Q: The target is signal peptidase I from Euzebyales.

Target sequence: MPARETWCPRLWTGLSVVLAVVAFTRSSGPWRVAVEGLSMAPALLPGDRLLVRPARRPRRGDLVVIRDPSEPNRWVIKRVAALPGEQVVAAGRALSAGAGLVVLGDNGAHSTDSRHYGAVPLRAVHGRVWYRYAPAERCGRLPAR

Starting minibinder: QFDEADEEFFLSFFRFIKRGRDEGEYRAKVAEFERRFGVRFTPELYAVFKEMDDPEAAVELAKSLIEQAQ

A model of the two together, with the target as the first chain:
């Protein structure tokens, strides 16, 4: 597709189906997202339907929606691994949160995350995932434990 | 606390959502839900429950929403 015609307004592109809903309803929360990709497998699988709410103070282990630092027109879901002032060891490397957050995908082989782009600022967190409402066999609170 | 009467009320509300109907009835039912549980029932939540088919799963989500509002 011609990049100019399909990219012009960010909120209407097919790549932003999940993110367009987030952009229009974020202040009202909770809002819906659908999982795409494998970076959070097996905890989150493609096609999972999730509820997100505003995140005021993320905690370690929270599932957060952030703008993808490596592709700024995308939103991604990652897990908070370190809070401000903390460090975490991932794949044999120490990652420092500094004033922000270290975020990691659960599926390391398929995740671009803080192992690649470092800590993300707190203001980059647009919401916290707290529930999977579909499919029925995987419904429940998130994080599971 | 979400008791048996709350569950009966919610299941009636859920059945109403699954039927789909006119705007006036919708607003009245939503206002009743919001008064009873003290939580806002947004168009996003309507879409969520409209998509869900399992009443037990819907009750569990409703409990979670109400608990978080408290």
């Amino acid at each position: 597709m011609p990049a100019r015609e399909t990219w012009c307004p960010r909120l209407w592109t097919g790549l932003s189906v999940v993110l367009a809903v987030v952009a229009f309803t974020r202040s009202s929360g909770p809002w819906r997202v659908a999982v795409e990709g494998l970076s959070m497998a097996p905890a989150l699988l493609p096609g999972d339907r999730l509820l997100v709410r505003p995140a005021r103070r993320p905690r370690r282990g929270d599932l957060v929606v952030i703008r993808d630092p490596s592709e700024p027109n995308r939103w991604v879901i990652k897990r908070v691994a370190a809070l401000p002032g903390e460090q975490v060891v991932a794949a044999g490397r120490a990652l420092s949160a500094g004033a922000g957050l270290v975020v990691l995908g659960d599926n390391g082989a398929h995740s671009t995350d803080s192992r690649h782009y470092g800590a993300v600022p707190l203001r980059a967190v647009h919401g916290r995932v707290w529930y999977r409402y579909a499919p029925a066999e995987r419904c429940g609170r998130l994080p599971a434990r | 606390q979400f008791d048996e009467a709350d569950e009966e009320f919610f299941l009636s509300f859920f059945r109403f959502i699954k039927r789909g109907r006119d705007e006036g009835e919708y607003r009245a039912k939503v206002a009743e839900f919001e008064r009873r549980f003290g939580v806002r029932f947004t168009p996003e939540l309507y879409a969520v429950f409209k998509e869900m088919d399992d009443p037990e799963a819907a009750v569990e989500l409703a409990k979670s929403l109400i608990e978080q509002a408290q």

Every structure and outcome discussed here is computed rather than measured.

What does L45V/E51W do in the binder's third helix?

A: Computed binding goes down sharply. Binder L45 originally rests on target P30, while E51 forms a salt bridge with target R49 and a hydrogen bond to Y133. Tryptophan cannot keep that salt bridge, and valine may fall short of P30. The mutant cannot be placed reliably, however, and either substitution could be responsible.

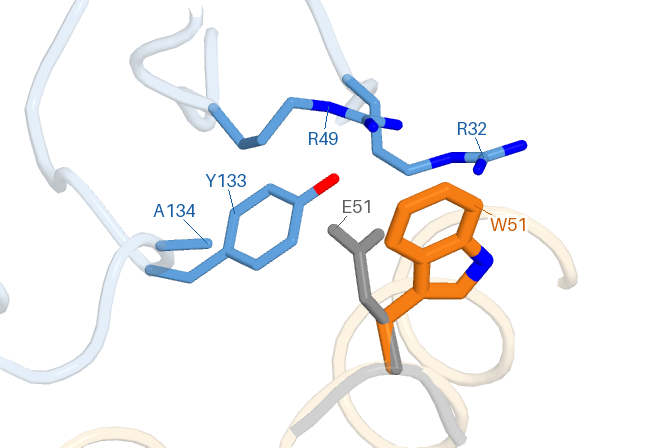
E51W near target R32, R49 and Y133, with the old side chain gray, the new one orange and target residues blue. Here and below, any dashes link polar atoms that lie close in one sampled model; a bond that most other predictions lack is treated as absent in the text.

Q: What about T42P/L45R?

A: It is predicted to be strongly deleterious, with no dependable binding mode. Binder T42 lies in a loop with no lasting target contact. Proline may constrain that loop, while arginine at 45 puts a charge where leucine meets the target's nonpolar P30.

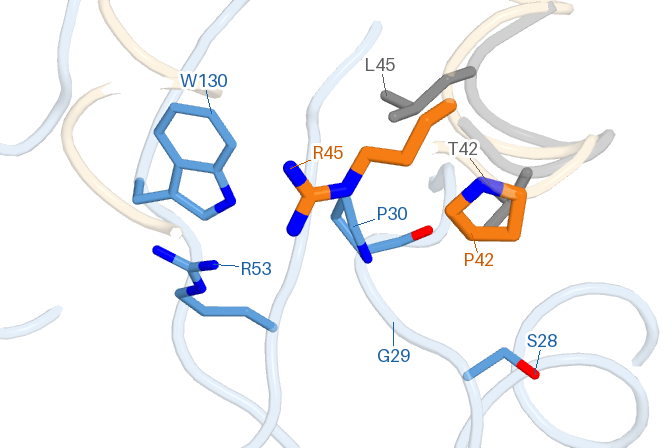
T42P/L45R with target P30, R53 and W130.

Q: How does L61K, in the fourth helix, fare?

A: The modelled interface deteriorates badly. Binder L61 nestles against target L51, W130 and Y131, with a backbone hydrogen bond to Y131. The mutant has no clear placement, probably because burying lysine's charge in this hydrophobic patch is costly.

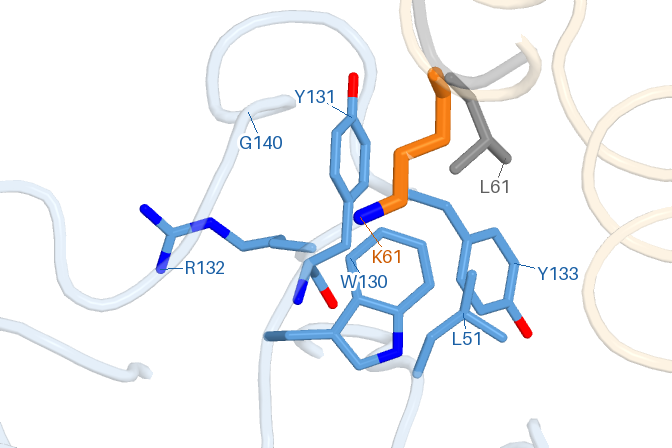
L61K beside target L51, W130 and Y131.

Q: And E44I, in the third helix?

A: This mutant is a poorer predicted binder. Isoleucine still touches target W31 and R32, as glutamate does, but the salt bridge to R32 is gone. That suggests the charge contributes something packing alone cannot replace.

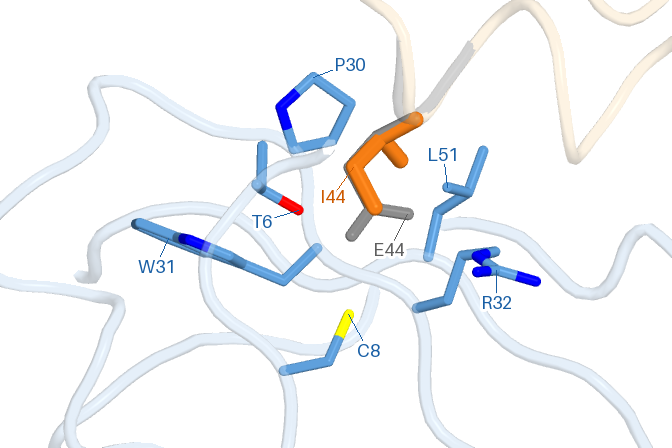
E44I beside target W31 and R32.

Q: What happens with A57Y?

A: Computed binding drops steeply. Binder A57, in the fourth helix, only grazes target Y131 and C139. There may be too little room for a tyrosine ring, though the mutant's placement is too uncertain to confirm a clash.

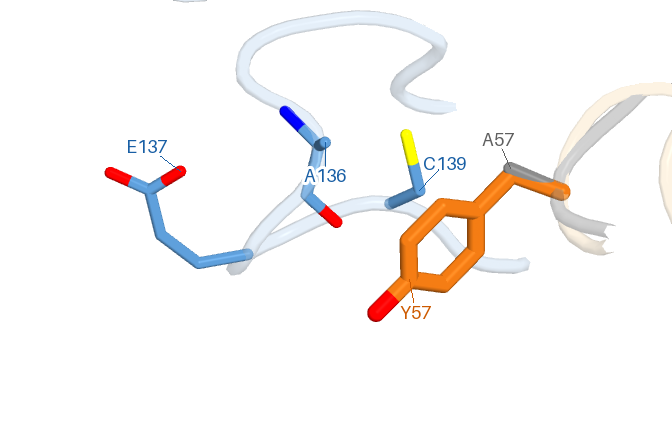
A57Y with target A136, E137 and C139.

Q: What does R40L/L45R/A57R/E60F do?

A: It is predicted to be highly deleterious, and its new contacts are uncertain. In the starting binder, loop residue R40 has no stable partner on the target, and E60 just brushes target Y131. The arginines at 45 and 57 are plausible culprits, since both replace nonpolar side chains near the target, but neither is isolated here.

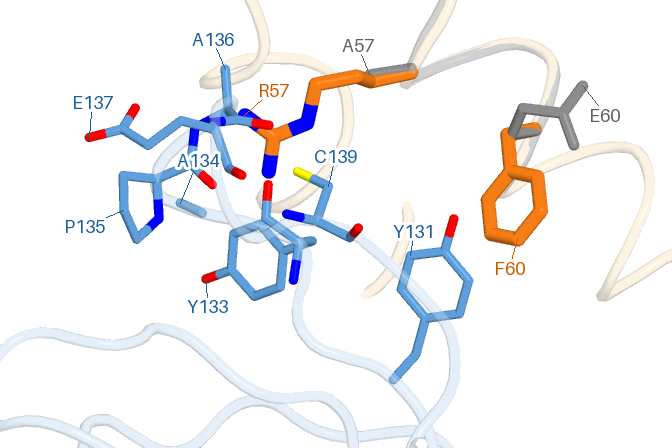
A57R and E60F near target Y131, A136 and C139.

Q: How about R40V/V48N?

A: This is a much poorer predicted binder, with no convincing placement. Binder V48, in the third helix, sits against target R32 and Y133, where asparagine might bury a polar amide without suitable partners. R40 makes no regular target contact, but an indirect effect of changing it remains possible.

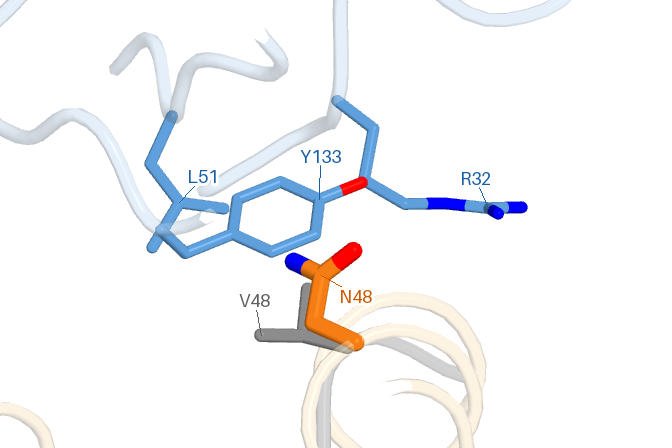
V48N with target R32, L51 and Y133.

Q: And E51F/M52F?

A: The modelled interface deteriorates severely. Binder E51 and the adjoining loop residue M52 both lean on target Y133. The phenylalanines add rigid bulk and remove the carboxylate that bonds to target R49 and Y133, either of which could explain why no reliable arrangement emerges.

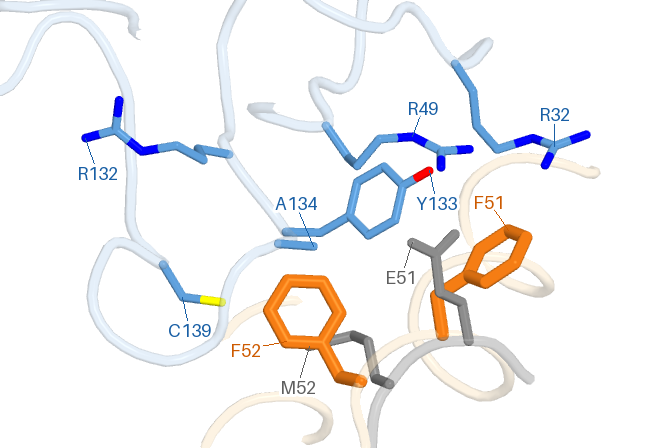
E51F/M52F near target R32, R49 and Y133.

Q: What comes of L61A/S64L?

A: Computed binding falls a long way, leaving the binder's position uncertain. Alanine at 61 probably leaves the target's L51, W130 and Y131 patch underfilled. One helical turn along, S64 touches target Y131 and hydrogen bonds to R141. Leucine cannot make that bond and may be too bulky, though its separate effect is unknown.

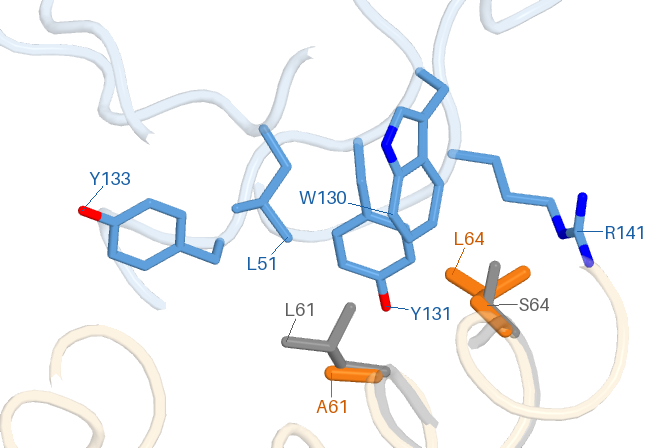
L61A/S64L with target L51, W130, Y131 and R141.

Q: How does R40F/T42Y/M52S/L61E fare?

A: It too is predicted to be strongly deleterious, with no trustworthy complex. Glutamate at 61 would face the hydrophobic patch with a charge, as lysine would. Serine at 52 offers target Y133 less surface than methionine, and the aromatic loop substitutions may also contribute.

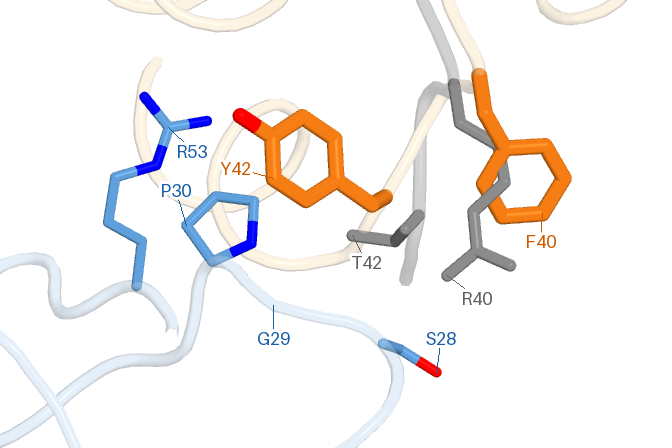
R40F and T42Y near target S28, P30 and R53.

Q: What about A47L/Q68E?

A: The pair is predicted to be about neutral, so the starting design remains the current lead. Binder position 47 touches target R32 with either side chain. Near the end of the fourth helix, E68 stays against target R53 and W130, trading glutamine's hydrogen bond to R53 for salt bridges to R128 and R141. Gains and losses may simply cancel.

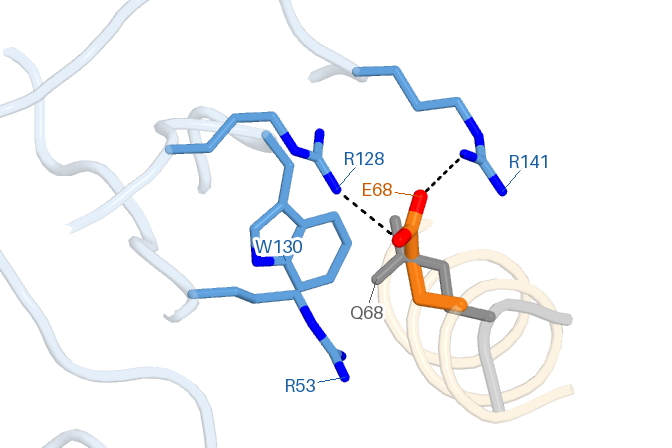
Q68E among target R53, R128, W130 and R141.

Q: What does S64A do?

A: Computed binding goes up, and this mutant becomes the current lead. Alanine gives up serine's hydrogen bond to target R141 but touches W130 as well as Y131. A small nonpolar side chain seems to suit this aromatic surface, and alanine also favors a helix. Elsewhere, binder E51 gains a salt bridge to target R32, while binder L61 and Q68 lose their packing against W130 and R53, respectively.

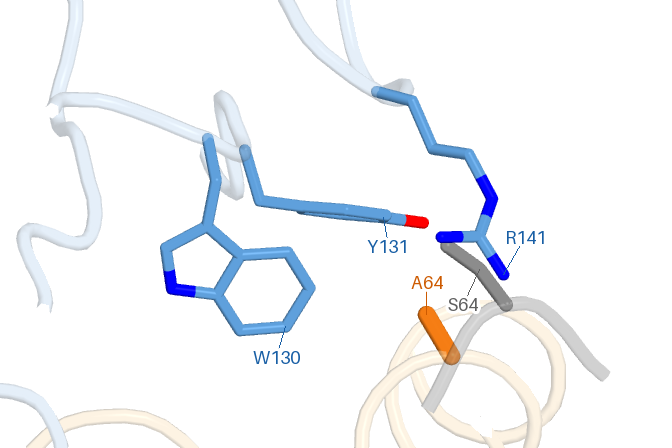
S64A beside target W130, Y131 and R141.

Q: And A47L/V48A on that background?

A: The modelled interface improves, and both substitutions join S64A in the current lead. Their partners are unchanged: target R32 for position 47, and R32 and Y133 for 48. Binder Q68 also regains its packing against target R53. The smaller residue at 48 may let the helix settle more comfortably, but the contacts do not clearly explain the gain, and neither substitution is tested alone.

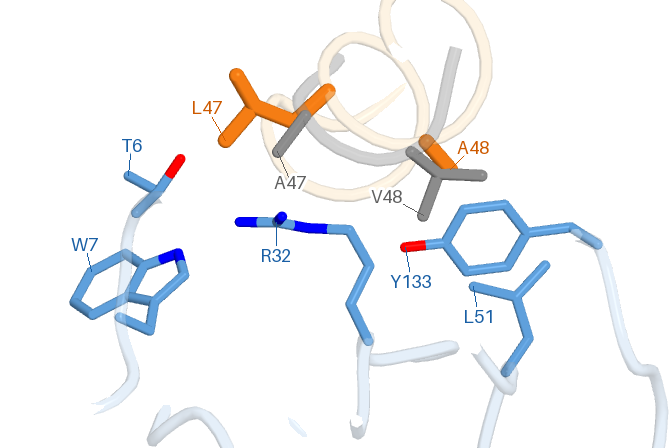
A47L/V48A with target W7, R32 and Y133.

Q: What happens with L47V/A48R/A64D/L65M?

A: It is a far poorer predicted binder than the current lead, and it docks differently. Binder positions 47 and 65 lose their respective contacts with target R32 and W130. R48 now touches target A136 and hydrogen bonds to the backbone of Y133. D64 leaves target W130 and Y131 for R32, Y133 and a salt bridge with R49. Plausibly, charged side chains fit poorly where the alanines sit.

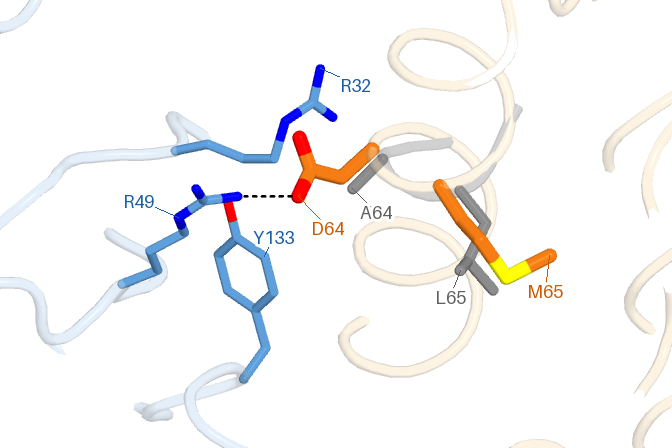
A64D and L65M with target R32, R49 and Y133.

Q: How about E51R?

A: Computed binding goes down sharply. In the current lead, E51 pairs with target R32 and R49 and hydrogen bonds to Y133, despite lying near the target's acidic E5. In the mutant the binder shifts, and R51 instead touches target A136 and bonds to its backbone. Repulsion from the target's arginines is a likely cause.

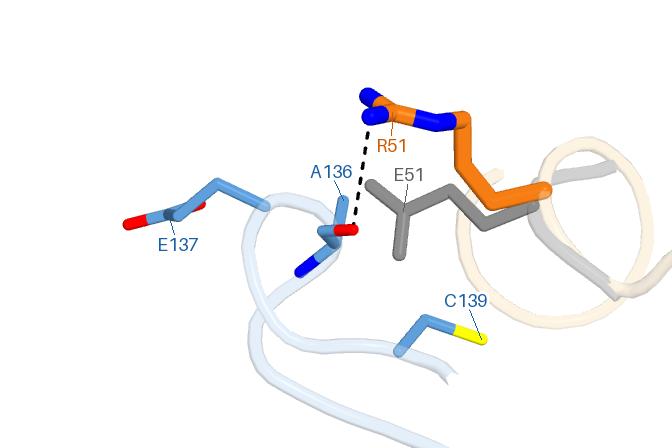
E51R with target A136, E137 and C139.

Q: What does P43D/E56K/E60K/Q68E do?

A: The set is predicted to be beneficial and is carried forward. Where binder E60 only skims target Y131, K60 hydrogen bonds to the backbone of C139. E68 loses glutamine's contact with target R53 but stays against W130, adding a hydrogen bond to it and a salt bridge to R141. D43 makes a faint new contact with target A3, position 56 still has no consistent partner, and binder A57 shifts from target C139 to A136. The new polar bonds may explain the gain, but no single substitution can take the credit.

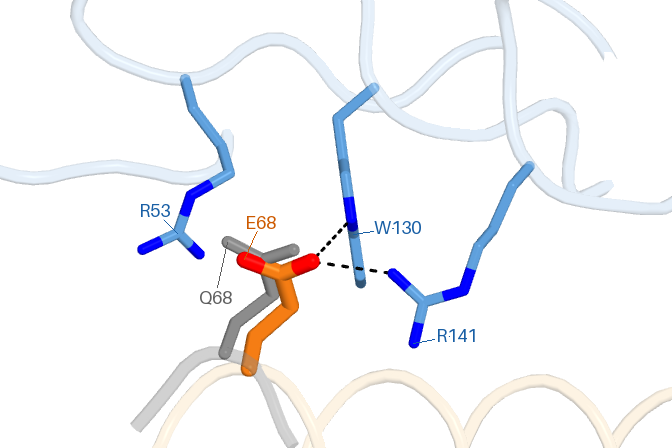
Q68E beside target R53, W130 and R141.

Q: Which design is best overall?

A: The one carrying P43D/A47L/V48A/E56K/E60K/S64A/Q68E. It is a far better predicted binder than the start, and its interface is modelled with confidence.

Its sequence: QFDEADEEFFLSFFRFIKRGRDEGEYRAKVAEFERRFGVRFTDELYLAFKEMDDPKAAVKLAKALIEEAQ

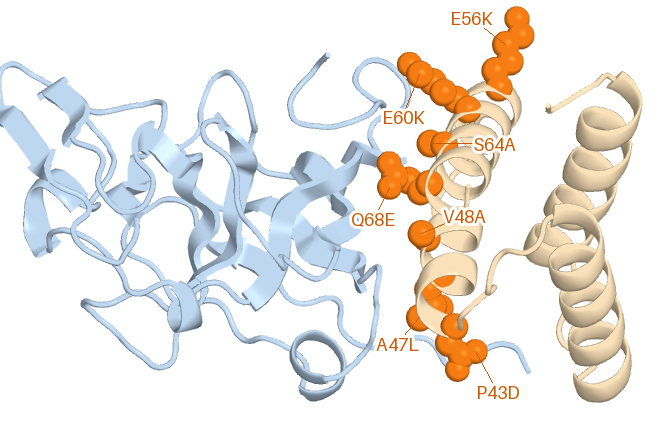
The whole final complex, with the target pale blue, the binder pale orange and side chains that differ from the start as orange spheres.

Q: What does this target want from a binder?

A: The predictions favor nonpolar packing bordered by acidic residues, carried mainly by the binder's third and fourth helices. On the fourth, they favor leucine at 61 against target L51, W130 and Y131, with alanine at 64 beside it and L65 on W130. On the third, they favor glutamates at 44 and 51 facing target R32, with E51 also bonding to Y133. L47 and A48 are favored as a pair, while binder L45 and M52 cover target P30 and Y133.

At the edge, binder E67 and E68 pair with target R141, and K60 reaches the C139 backbone. Support here is less direct, since E67 is never varied and the others arrive in a group.

The predictions argue most clearly against a charge at 61, a bulky ring at 57, and removing the negative charge at 44 or reversing it at 51. Combined mutants also suggest keeping leucine at 45 and avoiding large or polar side chains at 48 and 64.